# Nanobody mutations against a DUF4258 domain-containing protein

The target is a DUF4258 domain-containing protein: MQNRLKLRRHAHERRFKRDIRRDEIREVLENGEVIEERPEATPFPKYTMLGWTRYGSRPLHVVAADDEEKDVTYVLTVYEPDPDLWTDDFREKRD

The starting nanobody, numbered sequentially rather than by an antibody scheme: QVQLQESGGGLVQAGGSLRLSCAASAASLRYYDVGWYRQAPGKERAAAAAADRYGNTEAADSVKGRFTISRDNAKNTVYLQMNSLKPEDTAVYYCAAKFSGILGRIYWGQGTQVTVSS

In silico complex, binder last:
Amino acid sequence: MQNRLKLRRHAHERRFKRDIRRDEIREVLENGEVIEERPEATPFPKYTMLGWTRYGSRPLHVVAADDEEKDVTYVLTVYEPDPDLWTDDFREKRD
Amino acid sequence: QVQLQESGGGLVQAGGSLRLSCAASAASLRYYDVGWYRQAPGKERAAAAAADRYGNTEAADSVKGRFTISRDNAKNTVYLQMNSLKPEDTAVYYCAAKFSGILGRIYWGQGTQVTVSS
């Protein structure tokens, strides 16, 4: 295991309150679908991954940034997307 | 998870052309770098052509000028136009997609056989 996953304080607090496990976050980052990218973000480029947990019944969005120099992925926030704000497939925000 | 399905392979005479297609499902390819890889009998899988998500393309020296990769994000499909085919191009061709995130994995299709007869 070469890459380290570090949850920022906000993401740590959110995952606890929403019963989201660390291994679920890693699964989304490894096997999920990127749905948004902000390559201009500082200090590191940011992206949002969509994945599904609880046997496909629970969508998650994980917002992350990679420090390639240190081989670390920072998890900035994690949440279950609101179906009122996101399309049915949770890939895009509703108008 | 991204799912990739290749099509368009087959038997063709040397000097001929083929167009391979790779349809993606369960995810949009918009943010992914994509490529075609090939594996000839007894050899390791090697890159043939690649396209990053910004539209920049590359091809291996052995196929440069003969193979052209393209992508159509609206159809969620990647193509490989193969011209002036040679017997040494005989291989199983695989479509691949990768997001550049550190933890991101490479997604592979099942492969399609291309056979070039002399």
């Amino acid at each position: 295991m070469q890459n380290r996953l570090k949850l920022r304080r906000h993401a740590h607090e959110r995952r606890f309150k929403r019963d989201i496990r660390r291994d679920e976050i890693r699964e989304v980052l490894e096997n999920g679908e990127v749905i948004e990218e902000r390559p201009e973000a500082t200090p590191f480029p940011k992206y949002t991954m969509l994945g599904w947990t609880r046997y496909g019944s629970r969508p998650l969005h994980v917002v992350a940034a990679d420090d390639e120099e240190k081989d670390v992925t920072y998890v900035l926030t994690v949440y279950e997307p609101d179906p009122d704000l996101w399309t049915d497939d949770f890939r895009e925000k509703r108008d | 998870q991204v799912q990739l399905q290749e099509s368009g392979g087959g038997l063709v005479q040397a000097g001929g052309s083929l167009r391979l297609s790779c349809a993606a499902s369960a995810a949009s390819l918009r943010y992914y770098d994509v490529g075609w890889y090939r594996q000839a009998p007894g050899k390791e899988r090697a890159a043939a052509a690649a396209a990053d998500r910004y539209g920049n393309t590359e091809a291996a020296d052995s196929v440069k000028g003969r193979f052209t990769i393209s992508r159509d994000n609206a159809k969620n499909t990647v193509y490989l136009q193969m011209n002036s085919l040679k017997p040494e191009d005989t291989a199983v061709y695989y479509c691949a997609a990768k997001f550049s995130g550190i933890l991101g994995r490479i997604y592979w299709g099942q492969g399609t056989q291309v056979t070039v007869s002399s």

Every structure and binding effect described here is predicted by computation, not measured.

## S28N

What does S28N, in the binder's CDR1 loop, do?

Predicted binding is essentially unchanged. Ser28 has a backbone hydrogen bond with target Glu33, whereas Asn28 finds no lasting partner, and binder Ala27 also loses touch with Glu33. These contacts appear dispensable. The starting design remains the parent sequence, on which the next step builds.

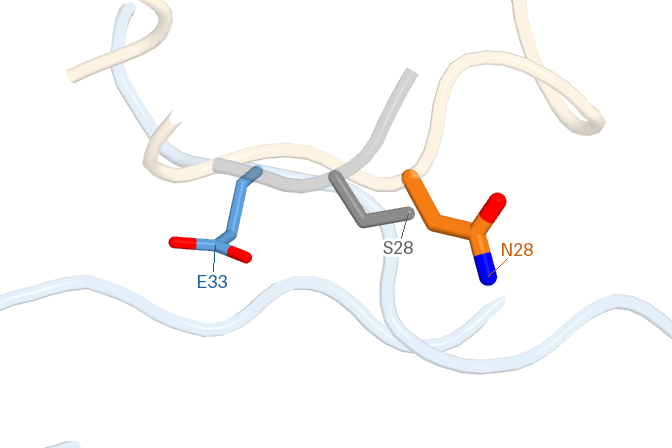
S28N near target Glu33, with the old side chain gray, the new one orange and the target blue. Throughout, dashed lines are the polar contacts of just the one model drawn; the text counts only contacts that most of the models share.

## S100I/Y107R

How does the CDR3 pair S100I/Y107R fare?

It brings a predicted loss and is dropped. Beforehand, Ser100 grazes target Glu68 and Tyr107 hydrogen-bonds to the backbone of target Asn31. The mutant cannot be placed reliably, so contacts cannot show which mutation is responsible.

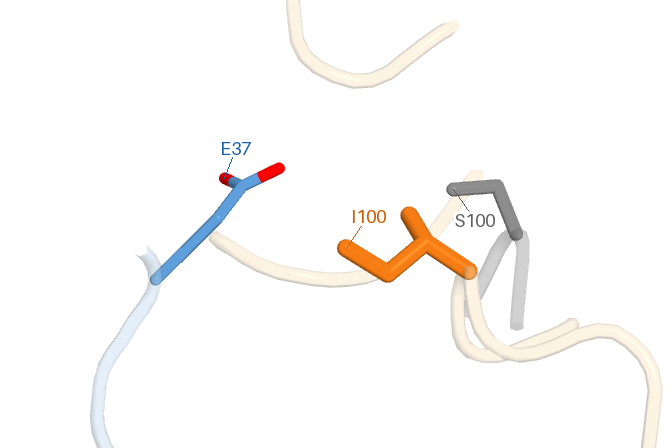
S100I, with target Glu37.

## Y107F

What follows when Y107F removes a hydroxyl from CDR3?

A predicted gain follows, and Phe107 joins the parent sequence. The hydrogen bond to the backbone of target Asn31 gives way to packing against that residue. A nonpolar ring may suit this spot because a hydroxyl must shed water to bind, a cost its hydrogen bond does not always repay.

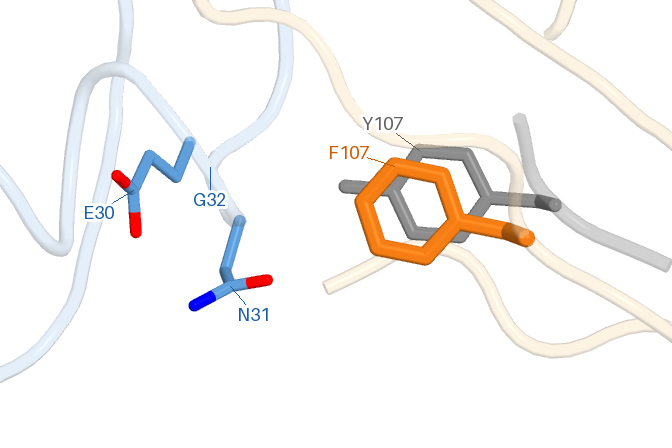
Y107F beside target Glu30, Asn31 and Gly32.

## Y32K/F107Q

What if Y32K/F107Q trades two binder rings for flexible polar side chains?

The predicted loss is large, and neither is kept. In the parent sequence, binder Tyr32 hydrogen-bonds to the backbone of target Gly32, and Phe107 rests on target Asn31. No dependable complex emerges for the mutant, and either mutation could be the cause.

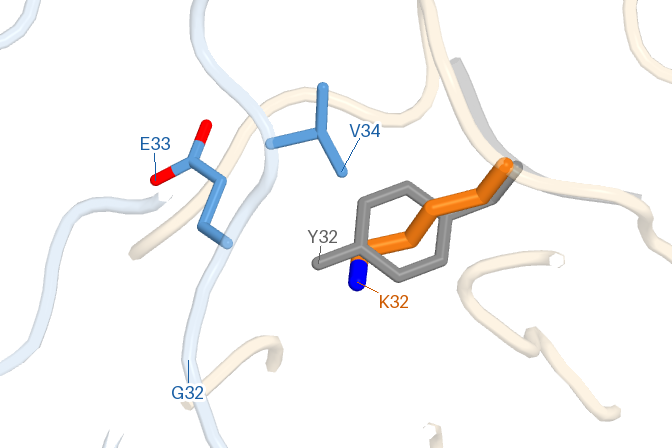
Y32K beside target Gly32, Glu33 and Val34.

## S28T/G101S

How does S28T/G101S, spanning CDR1 and CDR3, compare?

This step yields a large predicted gain, and both mutations carry forward. Thr28 only brushes target Glu33, giving up the backbone hydrogen bond. Where Gly101 skims target Tyr47 and Asp66, Ser101 settles against Tyr47. Binder Tyr32 also gains packing on target Val34, and binder Phe99 exchanges target Met49 for Glu37. Serine may steady the loop, being less flexible than glycine, but neither mutation is tested alone.

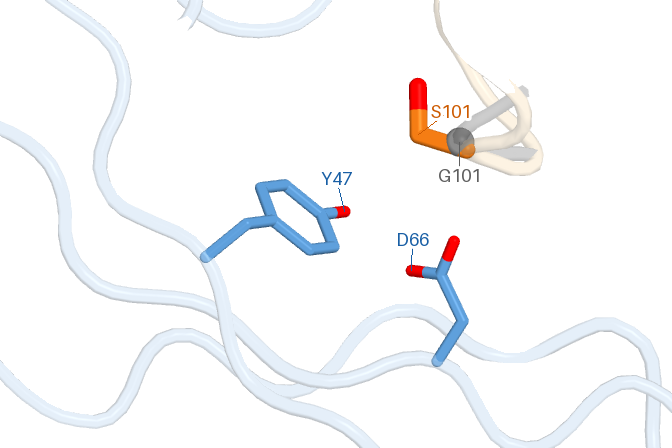
G101S with target Tyr47 and Asp66.

## A26P/Y31I

Does A26P/Y31I in CDR1 make a difference?

Hardly any is predicted, so the parent sequence stands. Pro26 leans on target Arg91, which Ala26 scarcely reaches. Ile31 keeps Tyr31's contacts with target Val34 and Glu37 but loses Ile35 and Glu36. Elsewhere, binder Gln1 gains a backbone hydrogen bond with target Glu33, and Phe99 leaves Glu37. These changes may offset one another.

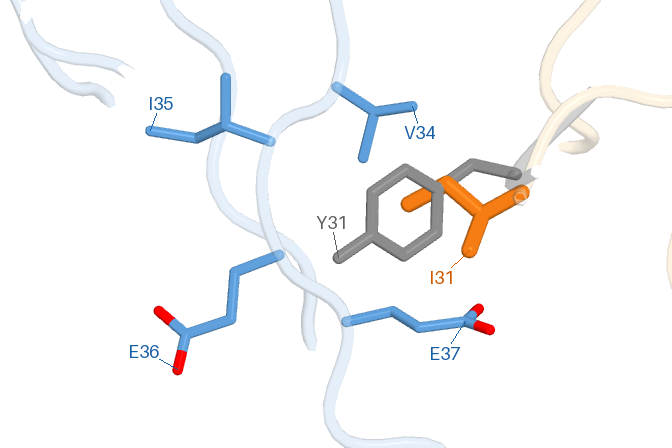
Y31I along target Val34, Ile35, Glu36 and Glu37.

## F99Y

What comes of adding a hydroxyl to CDR3 with F99Y?

The result is a predicted gain, and Tyr99 enters the parent sequence. The ring still lies against target Val34, Glu37 and Tyr47, and now also hydrogen-bonds to Glu37. A carboxylate is a good acceptor, so this added bond probably explains the improvement.

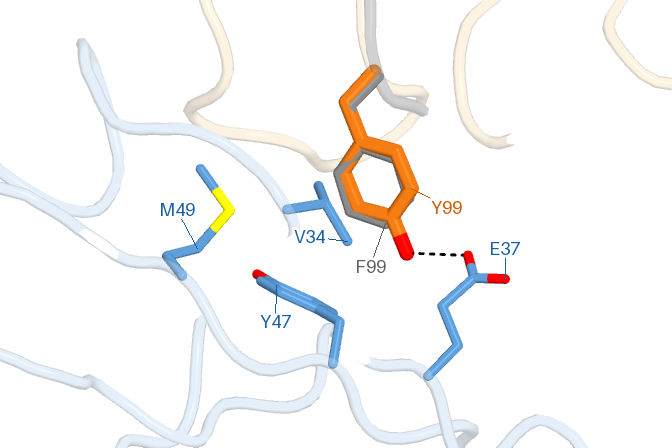
F99Y among target Val34, Glu37, Tyr47 and Met49.

## I102V/L103H

How does CDR3 respond to I102V/L103H?

It suffers a large predicted loss, and the pair is discarded. Ile102 contacts target Asn3, Asp66, Glu68 and Asp71, while Leu103 sits against target Asn3, Leu29 and Thr73. The mutant has no trustworthy placement. Shortening one side chain and making its neighbor polar plausibly undermines this packing.

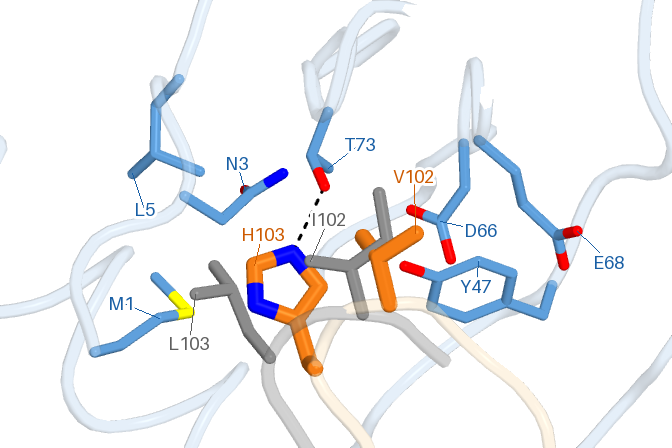
I102V/L103H with target residues including Asn3, Asp66, Glu68 and Thr73.

## Y32Q/I102L

What is the effect of Y32Q/I102L on the binder?

A predicted loss leaves the parent sequence in place. Tyr32's hydrogen bond, here to the backbone of target Val34, disappears, and Gln32 holds no stable contact. Leu102 retains the backbone hydrogen bond to target Asp66 and most of isoleucine's packing, but misses target Asn3. Either change could contribute.

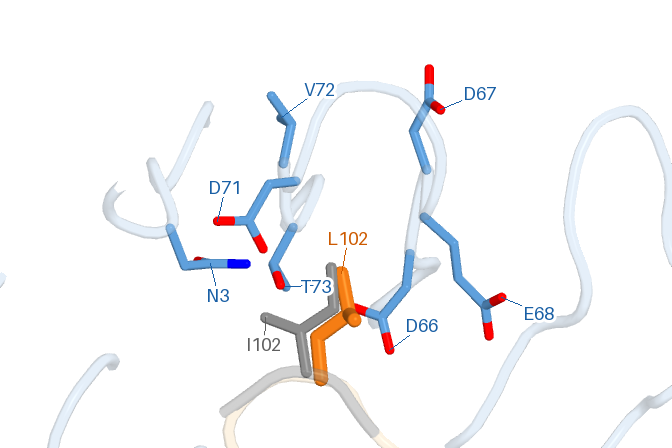
I102L with target residues including Asn3, Asp66, Glu68 and Asp71.

## Y54R

Does placing a positive charge in CDR2 with Y54R matter?

The prediction stays about level, and the mutation is not adopted. Neither Tyr54 nor Arg54 engages the target consistently, so the charge presumably lacks a partner despite the many acidic residues at the site.

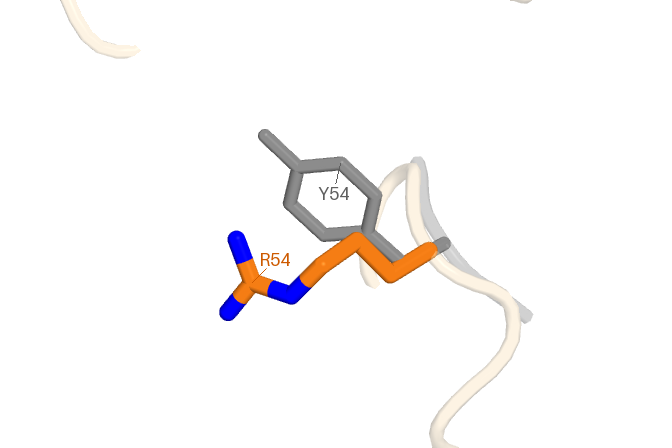
Y54R, with no target residue close enough to draw.

## Y99W

What happens when Y99W enlarges the ring at binder position 99?

A large predicted loss results, so Tyr99 stays. Trp99 still touches target Val34, Glu37 and Tyr47 and adds Met49, but forfeits the hydrogen bond to Glu37. Phenylalanine lacks that bond too at a smaller cost, which suggests that tryptophan's bulk also fits poorly.

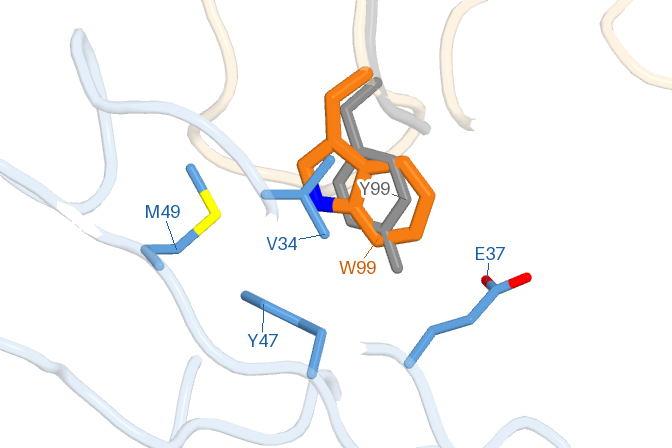
Y99W among target Val34, Glu37, Tyr47 and Met49.

## F107M

How does F107M compare with the parent sequence?

The two are predicted to bind about equally, and Phe107 is retained. Met107 gives up the packing on target Asn31 and just grazes target Gly32. A ring therefore seems optional here, at least when its replacement is nonpolar.

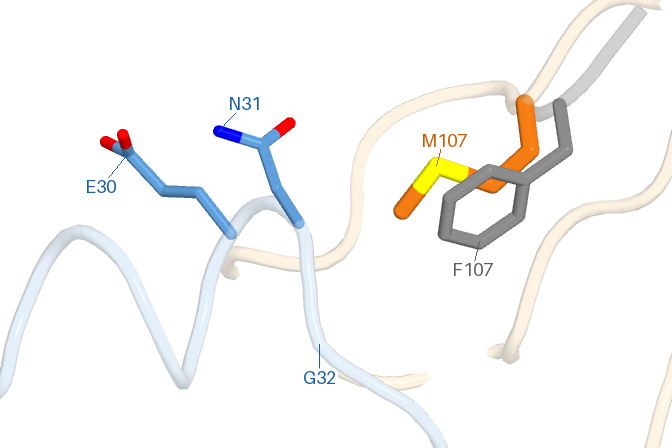
F107M beside target Glu30, Asn31 and Gly32.

## Y32T/Y99F

What does replacing two binder tyrosines through Y32T/Y99F do?

It causes a large predicted loss and is rejected. Thr32 loses the hydrogen bond to target Val34. Phe99 lies on target Glu33 and Val34, no longer engaging Glu37 or Tyr47. Binder Arg53 gains packing on Glu37, but Arg105 loses its salt bridge and packing with target Glu30, and Phe107 leaves target Asn31. Undoing F99Y probably accounts for part of the cost.

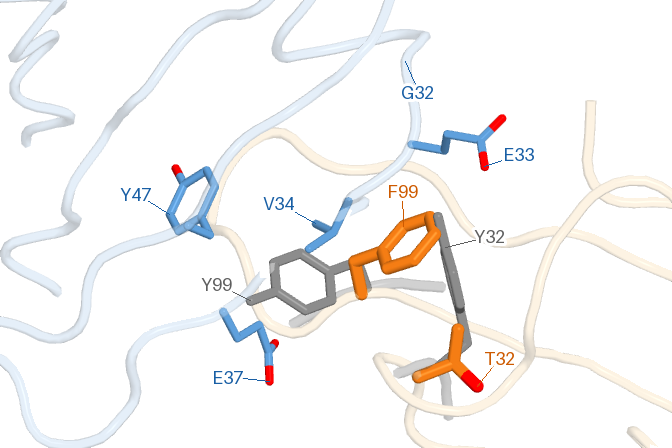
Y32T/Y99F with target Gly32, Glu33, Val34, Glu37 and Tyr47.

## Y31N

Where does Y31N in CDR1 lead?

It leads to a large predicted loss, so Tyr31 remains. Tyrosine spans target Val34, Ile35 and Glu37 and hydrogen-bonds to the Ile35 backbone. Asn31 reaches only Val34, through packing and a bond to its backbone. Since isoleucine is tolerated alongside A26P, nonpolar bulk along this strand may matter more than a hydrogen bond.

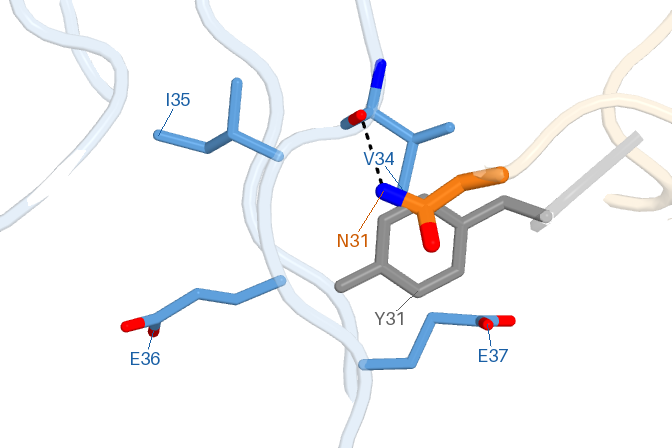
Y31N along target Val34, Ile35, Glu36 and Glu37.

## Y32N

And what of Y32N, one binder position along?

This gives a predicted loss and is set aside. Asn32 cannot maintain Tyr32's hydrogen bond to the backbone of target Val34, or any other contact. Glutamine and threonine also disengage here, suggesting that tyrosine's reach and rigidity are needed.

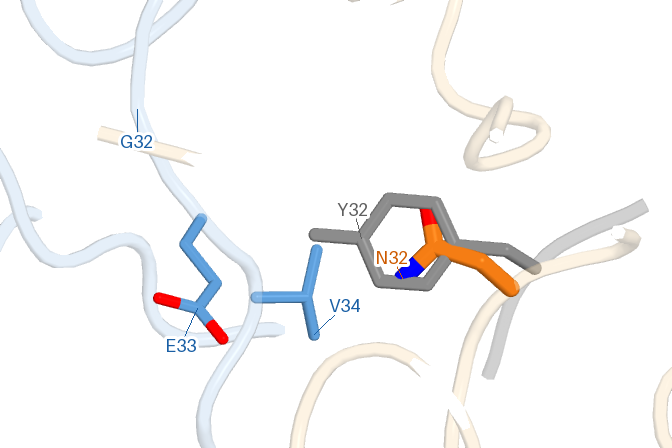
Y32N beside target Gly32, Glu33 and Val34.

## Y99L

How does the binder fare with the branched side chain of Y99L?

The step ends in a large predicted loss and is not kept. Tyr99 engages target Val34, Glu37 and Tyr47, whereas the leucine variant has no reliable bound arrangement. Hydrophobicity alone apparently cannot replace a flat ring bearing a hydroxyl.

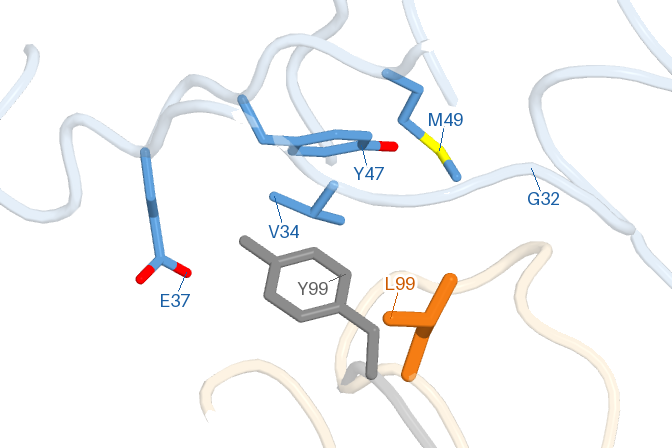
Y99L with target Gly32, Val34, Glu37, Tyr47 and Met49.

## R105Q

What changes when R105Q removes a charge from CDR3?

Predicted binding barely moves, and the parent sequence keeps Arg105. Gln105 loses the salt bridge to target Glu30 but preserves the packing and the backbone-to-backbone hydrogen bond with it. The charge pairing seems to add little.

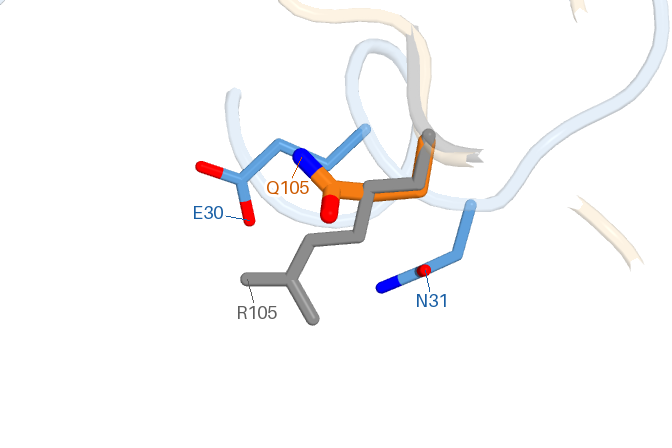
R105Q beside target Glu30 and Asn31.

## Y99H

What does the smaller, polar ring of Y99H do for the binder?

It produces a predicted loss, and Tyr99 is kept. His99 packs against target Val34 and Tyr47 but loses both the packing and the hydrogen bond with Glu37. Histidine may preserve some ring contact while being too short to reach the carboxylate.

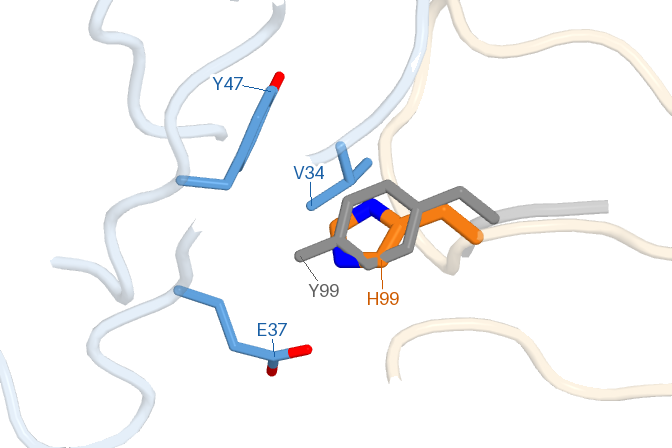
Y99H among target Val34, Glu37 and Tyr47.

## S28T/F99Y/G101S/Y107F

The best design combines these mutations, with a large predicted gain over the start and a confidently modelled interface: QVQLQESGGGLVQAGGSLRLSCAASAATLRYYDVGWYRQAPGKERAAAAAADRYGNTEAADSVKGRFTISRDNAKNTVYLQMNSLKPEDTAVYYCAAKYSSILGRIFWGQGTQVTVSS

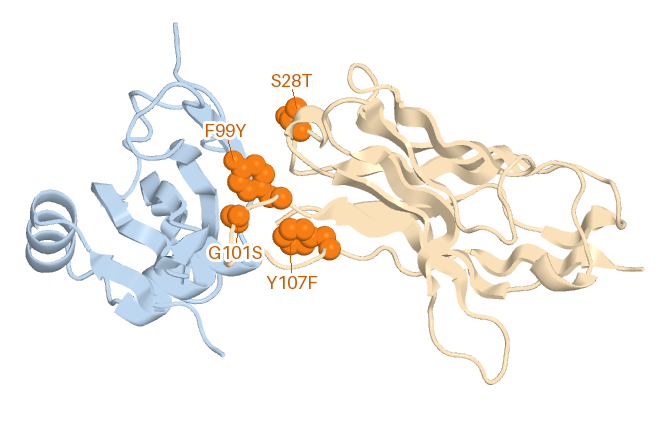
The final complex, with the target pale blue, the binder pale orange and side chains that differ from the start as orange spheres.

The predictions favor a binder that covers the target strand from Val34 to Glu37, together with Tyr47. On the binder, position 99 does best with tyrosine, which combines ring packing with a hydrogen bond to target Glu37. Position 32 also prefers tyrosine, and position 31 appears to need a sizeable nonpolar surface.

In CDR3, they favor keeping hydrophobic Ile102 and Leu103 against the patch around target Asn3, and phenylalanine or methionine at position 107. Ser101 and Thr28 are supported only as a pair. Binder position 54 and the charge at 105 look tolerant of change.

The predictions argue against tryptophan, leucine or histidine at binder position 99 and asparagine at 31 or 32. On the weaker evidence of paired mutations, they also discourage I102V/L103H and strongly polar side chains at 107.